User: The target is an ACT domain-containing protein, and the stretch shown may be one domain of it.
Target sequence: MRQFEVVIENRIGALADVCEVLARAKVNIKAISTELRDGIGIIKVITDDEDVTRKALGNAQLDFSEYEIIPVRLMDRPGELARLARSLANLGIDIESVFMTNRDAGTAEIAFKVSNLNEARKLLK
Starting minibinder sequence: SPKIRKYAEEAMELIKQLPRENQIAHAGILNDLLSGKISKEEARKRVRDRLANSEGLPRDTRYIFMNIAVVMKELVRQMKAES

Computed backbone of the complex, before any changes:
């Protein structure tokens, strides 16, 4: 699973412009957030088709990067995420971002961007 | 031009914050752009490509790459407006 990070100017309509690129490419957004930092915007997005997303962003000549992230299915109840986040911390694994990408029938899919994928995979099986 | 100089100085200030190998690479792109050795489009493409291939770098280094991409976009826009 990949997370894309698109760099944009901090202006009205910049998020809409990126979303329209993805809509024209017919990809679904599974999770999205924005961060503002020193006059620039960072759009963090997870989609249902990573190859099409990469191609669409590249064809639009957008400034972006992408990262491998780890999806984990958790019971949708208090304390489940806290327990997992503590376990990663005890292994010295930094959590750089967290998204809920799906929620159904008492469970949630949580996607983690972490500092050490190989160690995190052992825990997050 | 004062605006071109401003953006070039902003780019160089960001580049100085990078690890040495990344400084050399980005400074090379900036210098080649300003001397006319590469086109505005090629300079933008090289900066986009470096950001796109930054996955293994520390988070703070990747953030600096993102800022350089924004400043280079503004620099190129200003160079086109004044050409």
């Amino acid at each position: 699973m990949r997370q894309f990070e698109v760099v944009i100017e901090n202006r009205i309509g910049a998020l809409a412009d990126v979303c329209e690129v993805l809509a024209r490419a017919k990809v679904n957004i599974k999770a999205i957030s924005t961060e503002l930092r020193d006059g620039i915007g960072i759009i963090k997005v997870i989609t249902d088709d990573e190859d099409v997303t990469r191609k669409a962003l590249g064809n639009a000549q957008l400034d972006f990067s992408e990262y491998e992230i780890i999806p984990v299915r958790l019971m949708d109840r208090p304390g489940e995420l806290a327990r997992l986040a503590r376990s990663l911390a005890n292994l010295g694994i930094d959590i750089e971002s967290v998204f809920m990408t799906n929620r159904d029938a008492g469970t949630a899919e949580i996607a983690f961007k972490v500092s050490n994928l190989n160690e995190a995979r052992k825990l997050l099986k | 031009s004062p605006k071109i100089r401003k953006y070039a100085e902003e780019a160089m200030e960001l580049i100085k914050q990078l690890p040495r190998e990344n400084q050399i690479a980005h400074a090379g792109i900036l210098n080649d752009l300003l001397s006319g050795k590469i086109s505005k489009e090629e300079a933008r493409k090289r900066v986009r490509d470096r950001l796109a291939n930054s996955e293994g770098l520390p988070r703070d280094t990747r953030y600096i790459f993102m800022n350089i991409a924004v400043v280079m976009k503004e620099l190129v826009r200003q160079m086109k407006a004044e050409s």
The structures are computer models, and the effects on binding are predictions made by scoring those modelled interfaces, not measurements. The first step is R44N/E55R. In helix 3, the binder's R44 forms a salt bridge with the target's D63. In a loop, the binder's E55 forms one with the target's R2, packs against Y67 and hydrogen-bonds to the backbone of E68. Does R44N/E55R undermine what the starting design already does well against the target?

Reply: Yes, it undermines it, and the predicted loss is large. The model gives no trustworthy placement for N44 or R55, so their new contacts can't be read. A likely reason is charge: R55 would bring a positive group towards the target's positive R2, while N44 has no charge to offer D63. The starting design remains the working design.

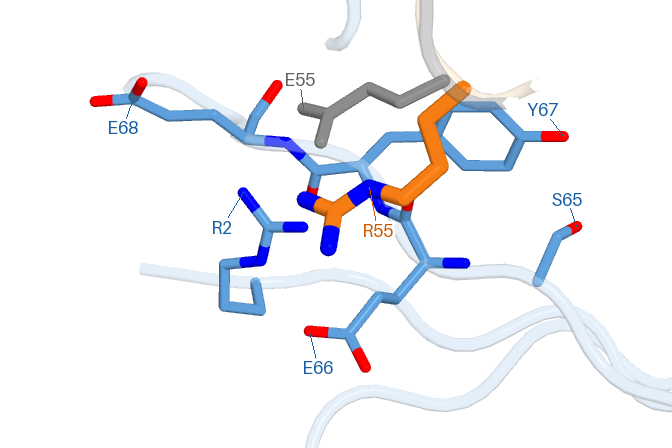
Binder swap E55R laid onto the earlier design's pose, with the old side chain gray, the new one orange and the target's R2, S65, E66, Y67 and E68 blue. Here and below, any dashes link polar atoms that lie close in one sampled model; the text goes by what most predictions agree on, which may be fewer bonds.

User: The next step is R59P/R62L, both in helix 4. The binder's R59 only grazes the target's E96. R62 does more: it hydrogen-bonds to and packs on the target's Y67 and pairs with E96, though it also sits near the like-charged K113. Would R59P/R62L hurt how this binder sticks to the target?

Reply: Yes, it's predicted to hurt badly. The whole pose shifts: L62 now packs on the target's L81, P59 just brushes L74, and the binder's Y63 loses its packing on I42. Leucine has no charge to pair with E96, which may be part of the cause, but the proline came along too and the two can't be separated. Neither swap is kept.

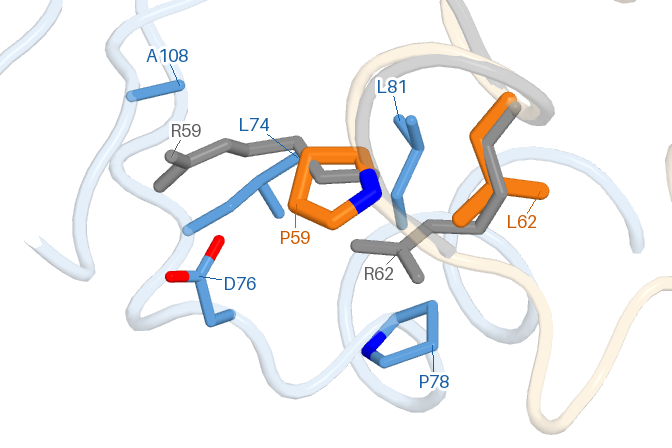
Binder swaps R59P and R62L, with the old binder laid onto the new pose, near the target's L74, D76, P78, L81 and A108.

User: Now R48K/L51F/M66Y. In helix 3, the binder's R48 packs on the target's Q61 and D63, and L51 packs on D63, F64 and S65. In helix 4, M66 packs on V7 and I42. Does R48K/L51F/M66Y strengthen the binding of the binder to the target?

Reply: No, binding is predicted to get much weaker. None of the three new side chains has a reliable modelled position. K48 keeps the positive charge, so the bulkier rings at 51 and 66 are the likelier trouble, though nothing here tests them apart. The working design is unchanged.

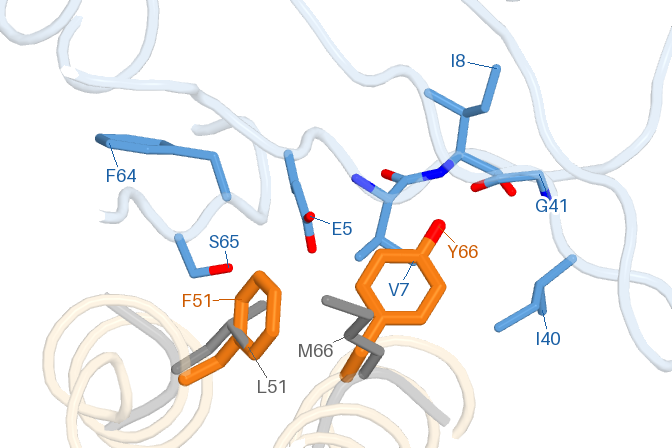
Binder swaps L51F and M66Y laid onto the earlier design's pose, with the target's E5, V7, I8, I40, G41, F64 and S65.

User: The following step is R48Y/E55Y. It returns to R48, which packs on the target's Q61 and D63, and to E55, with its salt bridge to R2, its packing on Y67 and its hydrogen bond to the backbone of E68. Does R48Y/E55Y undermine what the working design already does well?

Reply: Yes, by a wide margin in the predictions. Neither tyrosine can be placed with confidence. Tyrosine is normally uncharged, so Y55 probably can't replace the salt bridge to the target's R2, and Y48 gives up a positive charge near D63. Both positions stay as they were.

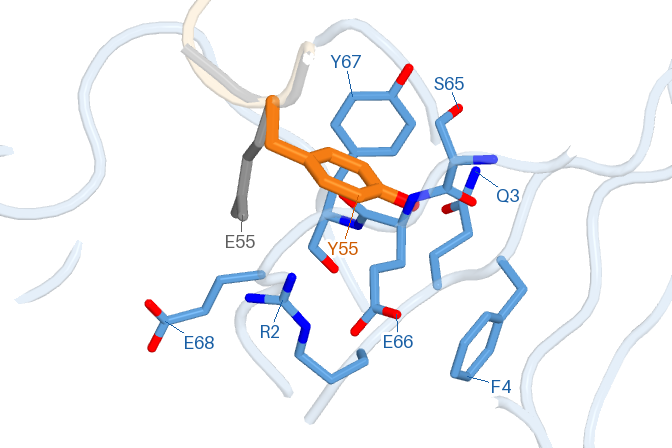
Binder swap E55Y laid onto the earlier design's pose, with the target's R2, Q3, F4, S65, E66, Y67 and E68.

User: Next comes N67H/E74K/R77A, all in helix 4. The binder's N67 barely meets the target's I40. E74 sits near the target's E9, negative beside negative, while R77 forms a salt bridge with that same E9. Would N67H/E74K/R77A hurt how this binder sticks to the target?

Reply: No, it should help: the design is predicted to bind better. H67 now packs on the target's D38 and I40, K74 packs on E9, and A77 makes no steady contact. There is a cost, as the binder's Y63 loses its hydrogen bond to the backbone of R37 and its packing on I40. Replacing a like-charge clash at E9 with an opposite charge plausibly helps, but the three swaps came together. All three carry forward into the working design.

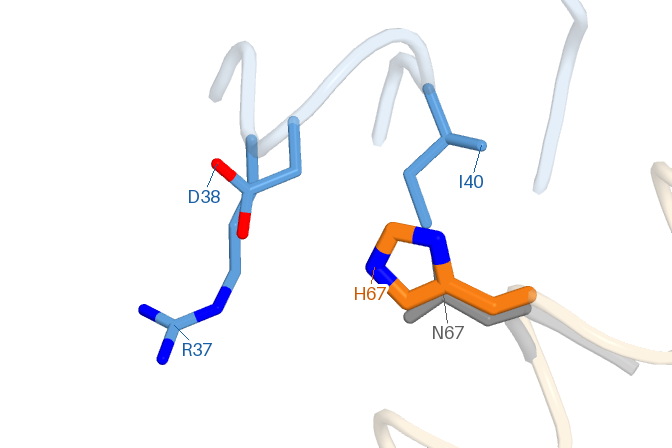
Binder swap N67H beside the target's R37, D38 and I40.

User: From that design, the step is R44Q/R48W/R59I. The binder's R44 has its salt bridge with the target's D63, R48 packs on Q61 and D63, and R59 lightly touches D94 and E96. Does R44Q/R48W/R59I strengthen the binding?

Reply: No, the prediction is much weaker binding. The model can't settle any of the three new residues. The step removes three positive charges that lie near acidic target residues, which is a reasonable suspect. The working design keeps its arginines.

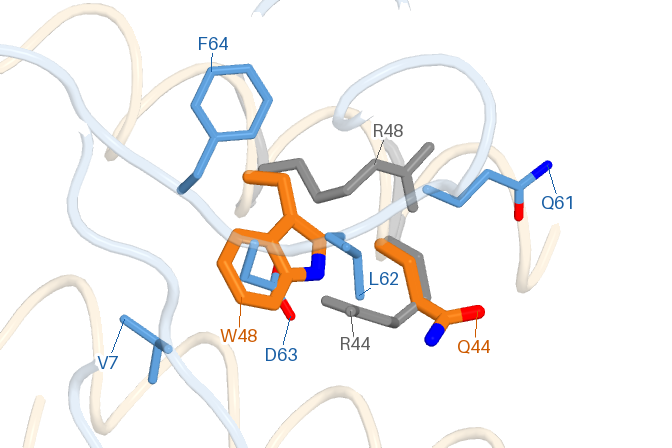
Binder swaps R44Q and R48W laid onto the earlier design's pose, with the target's V7, Q61, L62, D63 and F64.

User: Then N22H/R46Q/Y63E/A77R. The binder's N22 in helix 2, R46 in helix 3 and A77 in helix 4 have no steady contact with the target. Y63, also in helix 4, packs on the target's R37 and I42. Does N22H/R46Q/Y63E/A77R undermine what the working design does well?

Reply: No, it builds on it, with better predicted binding. E63 forms a salt bridge with the target's R37, and R77 regains the one with E9. H22 and Q46 still touch nothing steadily. Two new pairs of opposite charges probably account for some of the gain, though no swap was tried alone. All four are kept, so position 77 is arginine again.

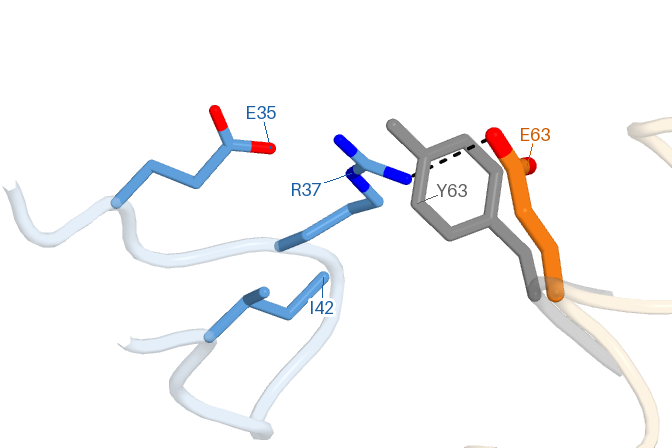
Binder swap Y63E beside the target's E35, R37 and I42.

User: The next step is R59Y/V70N/K73T, again in helix 4. In the working design the binder's R59 now forms a salt bridge with the target's D94 and packs on E96. V70 packs on E9 and I40, and K73 barely reaches E9 and D63. Would R59Y/V70N/K73T hurt how this binder sticks to the target?

Reply: Yes, it's predicted to hurt a great deal. No dependable position emerges for Y59, N70 or T73. One plausible factor is that N70 sets a polar side chain against the target's greasy I40. None of the three is adopted.

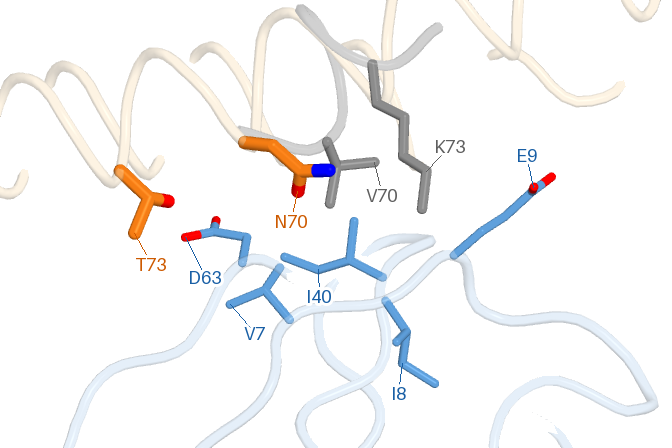
Binder swaps V70N and K73T near the target's V7, I8, E9, I40 and D63.

User: What about L51D/R59H/R62A/E63D? The binder's L51 packs on the target's D63, F64 and S65. R59 pairs with D94 and packs on E96, R62 holds Y67 and E96 while sitting near K113, and E63 pairs with R37. Does this step strengthen the binding?

Reply: No, binding is predicted to become far weaker. All four replacements lack a credible modelled placement. D51 would add a negative charge close to the target's own D63, a likely source of repulsion. With four swaps at once, the share of each is unknown, and the working design stands.

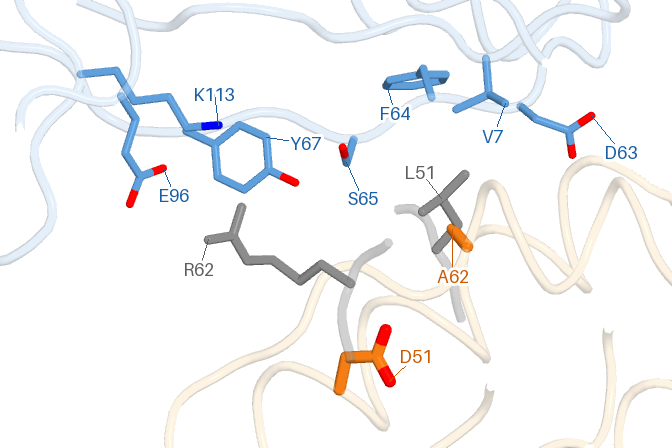
Binder swaps L51D and R62A laid onto the earlier design's pose, with the target's V7, D63, F64, S65, Y67, E96 and K113.

User: A milder-looking step is L51A/E55D. L51 has its packing on the target's D63, F64 and S65. E55 has its salt bridge with R2, its packing on Y67 and its hydrogen bond to the backbone of E68. D55 would even keep the negative charge. Does L51A/E55D undermine what the working design does well?

Reply: Yes, and the predicted drop is again large. Neither A51 nor D55 is modelled with any certainty. Both are smaller than the residues they replace, so they may not fill the space or span the distance. The right charge at 55 may not be enough without the right length, but A51 could equally be to blame. L51 and E55 stay.

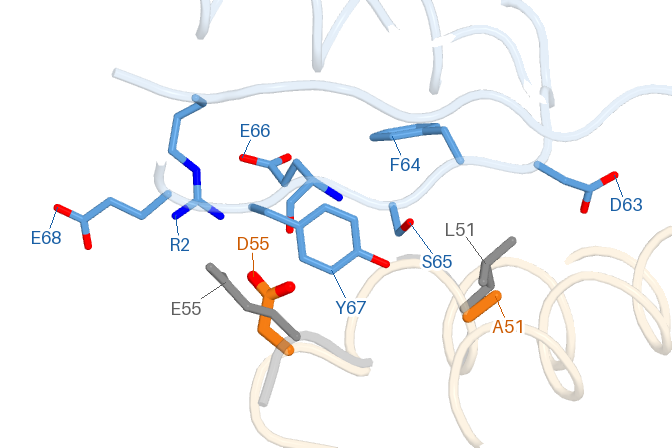
Binder swaps L51A and E55D laid onto the earlier design's pose, with the target's R2, D63, F64, S65, E66, Y67 and E68.

User: Next, R44A/R48N, two neighbouring contacts in helix 3. The binder's R44 forms a salt bridge with the target's D63, and R48 packs on Q61 and D63. Would R44A/R48N hurt how this binder sticks to the target?

Reply: Yes, severely, by the predictions. The model offers no firm pose for A44 or N48. Here the step touches only these two arginines, and both lose the positive charge near the target's D63, which probably matters. It doesn't show which arginine counts more. Both are retained.

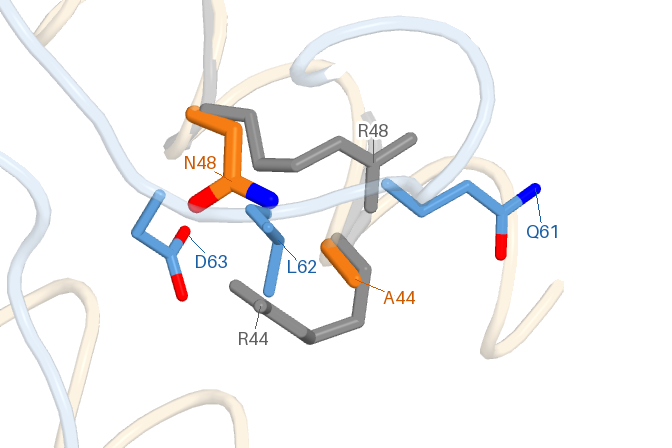
Binder swaps R44A and R48N laid onto the earlier design's pose, with the target's Q61, L62 and D63.

User: Now R48S/E55N/E63I/K73I. The binder's R48 packs on the target's Q61 and D63. E55 engages R2, Y67 and the backbone of E68, E63 pairs with R37, and K73 only skims E9 and D63. Does R48S/E55N/E63I/K73I strengthen the binding?

Reply: No, much weaker binding is expected. Where the four new side chains would go is unclear. Each swap trades a charged residue for an uncharged one, so lost salt bridges to the target's R2 and R37 are a fair guess at the cause. Nothing from this step is carried forward.

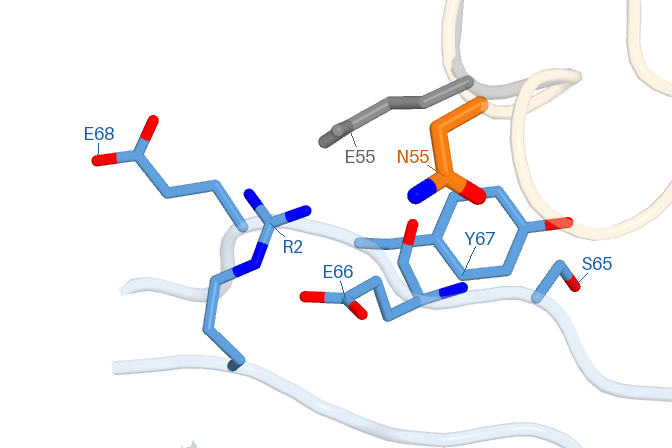
Binder swap E55N laid onto the earlier design's pose, with the target's R2, S65, E66, Y67 and E68.

User: The step after that is M66D/K73Y in helix 4. The binder's M66 packs on the target's V7 and I42, while K73 has only its faint contact with E9 and D63. Does M66D/K73Y undermine what the working design does well?

Reply: Yes, it is predicted to undermine it heavily. D66 and Y73 can't be located reliably. D66 would push a charge towards two hydrophobic target residues, which is the more obvious problem, given how little K73 touches. The working design keeps M66 and K73.

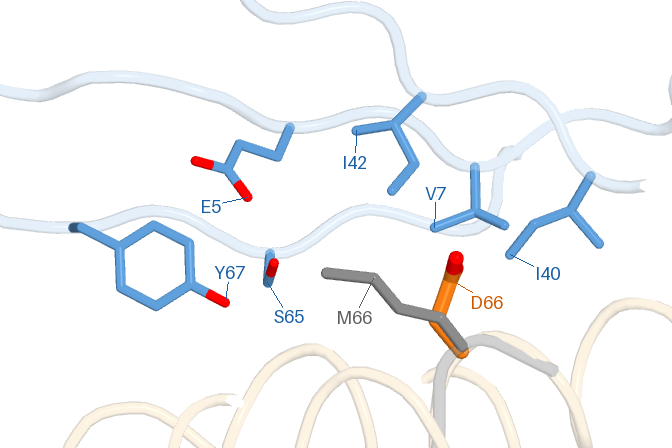
Binder swap M66D laid onto the earlier design's pose, with the target's E5, V7, I40, I42, S65 and Y67.

User: And L51Y/E55M/R62A/M66E? That changes the binder's L51 on the target's D63, F64 and S65, E55 on R2, Y67 and E68, R62 on Y67 and E96, and M66 on V7 and I42. Would it hurt how this binder sticks to the target?

Reply: Yes, a large loss is predicted. No new contact can be read with confidence. E66 raises the same likely difficulty as an aspartate there, a charge facing the target's hydrophobic V7 and I42. Four main contacts change together, so the damage can't be divided among them, and all four are left as they were.

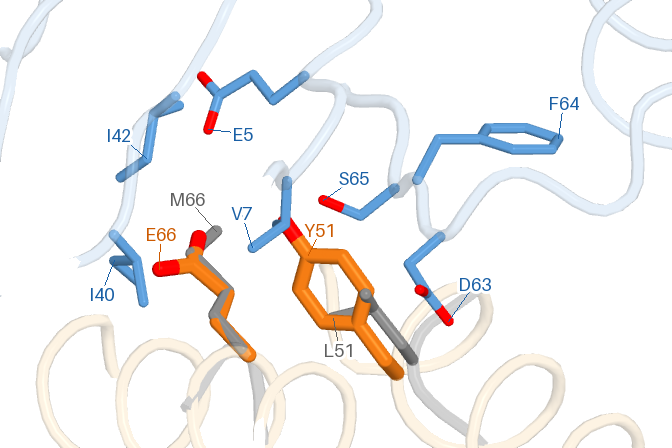
Binder swaps L51Y and M66E laid onto the earlier design's pose, with the target's E5, V7, I40, I42, D63, F64 and S65.

User: Next is A52I/E55I/H67M/V70D. In helix 3, the binder's A52 shares a backbone-to-backbone hydrogen bond with the target's F64. E55 has its R2, Y67 and E68 contacts. In helix 4, H67 packs on I40, and V70 on E9 and I40. Does A52I/E55I/H67M/V70D strengthen the binding?

Reply: No, binding is predicted to weaken greatly. The four new residues have no settled pose. D70 would place a negative charge near the target's E9, so repulsion is one likely contributor among several possible ones. The working design goes on unchanged.

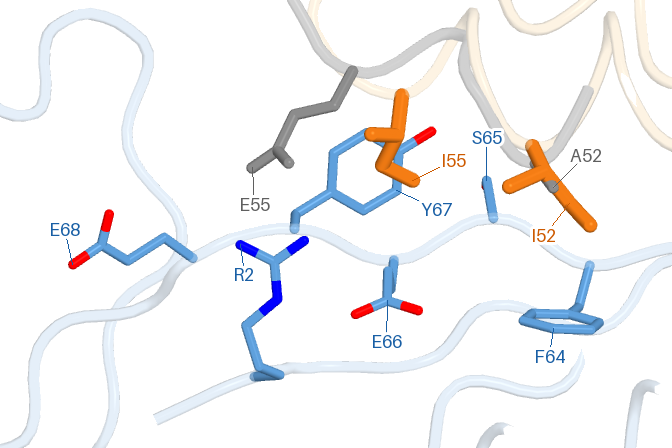
Binder swaps A52I and E55I laid onto the earlier design's pose, with the target's R2, F64, S65, E66, Y67 and E68.

User: The next step is L51E/A69V/K74H. The binder's L51 packs on the target's D63, F64 and S65, A69 in helix 4 packs on D63, and K74 packs on E9. Does L51E/A69V/K74H undermine what the working design does well?

Reply: Yes, markedly so in the predictions. E51, V69 and H74 all lack a trustworthy position. As with an aspartate at 51, E51 would bring a negative charge near the target's D63, a probable handicap. What V69 and H74 contribute can't be told. None is kept.

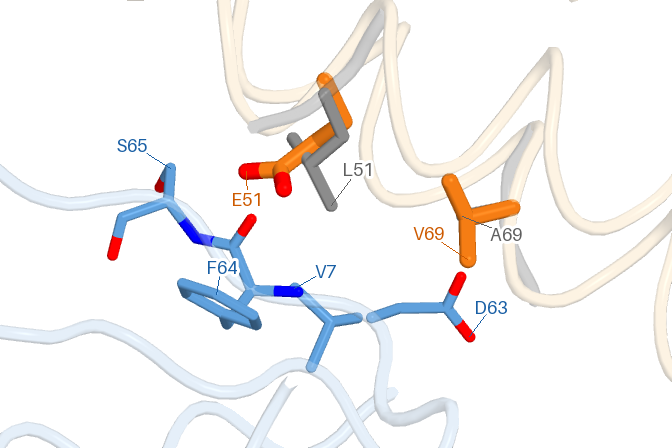
Binder swaps L51E and A69V laid onto the earlier design's pose, with the target's V7, D63, F64 and S65.

User: Then R20E/S54V. The binder's R20, in helix 2, has no steady contact with the target. S54, in the loop beside E55, barely touches S65 and Y67. Would R20E/S54V hurt how this binder sticks to the target?

Reply: No, it should help, according to the predictions. Yet E20 still has no steady contact, and V54 brushes the same S65 and Y67 as before. The contacts don't explain the gain. Both swaps join the working design.

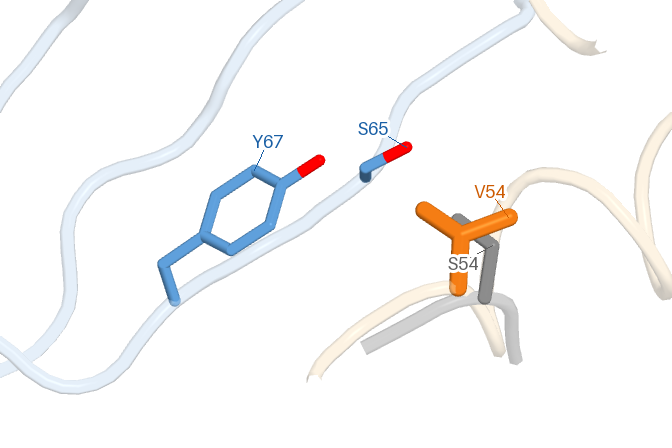
Binder swap S54V beside the target's S65 and Y67.

User: Which design comes out on top, and how does it differ from the start?

Reply: The best is the working design after R20E/S54V. It differs from the start by R20E/N22H/R46Q/S54V/Y63E/N67H/E74K, with R77 back to its original arginine. It is predicted to bind far better than the start, and its modelled interface is a confident one.
Final binder sequence: SPKIRKYAEEAMELIKQLPEEHQIAHAGILNDLLSGKISKEEARKQVRDRLANVEGLPRDTREIFMHIAVVMKKLVRQMKAES

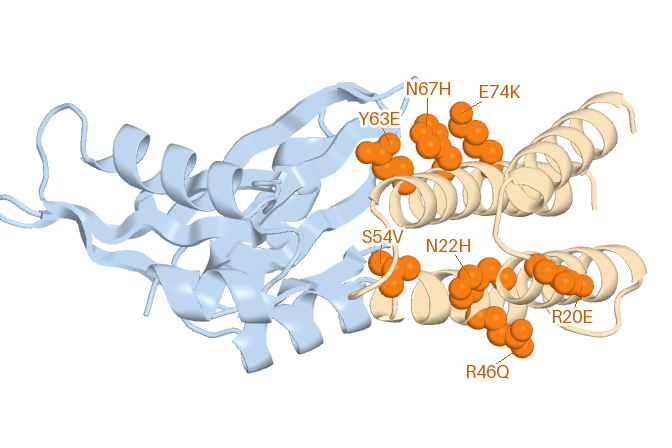
The whole final complex, with the target pale blue, the binder pale orange and the side chains that differ from the start shown as orange spheres.

User: So what does this target want from a binder?

Reply: The predictions favor matching its charges around a small hydrophobic patch. In helix 3, arginines at 44 and 48 suit the target's D63, and every replacement tried there came with a large predicted loss, even lysine at 48. L51 seems to need a medium-sized hydrophobic side chain: larger rings, alanine and acids all accompanied losses. In the loop, E55 serves R2, Y67 and the backbone of E68, and none of its six replacements, aspartate included, was in a successful step.

In helix 4, R62 is favored for Y67 and E96, M66 for V7 and I42, and V70 for I40. E63 suits R37, H67 packs on D38 and I40, and K74 suits E9. R77 also pairs with E9, but its role is less certain, since one predicted gain included its loss and another its return.

The things to avoid are acids near D63 or E9, charges against V7 and I42, and the loss of arginines that face the target's acids. All of this keeps some doubt, because every step joined at least two swaps and no position was tested alone.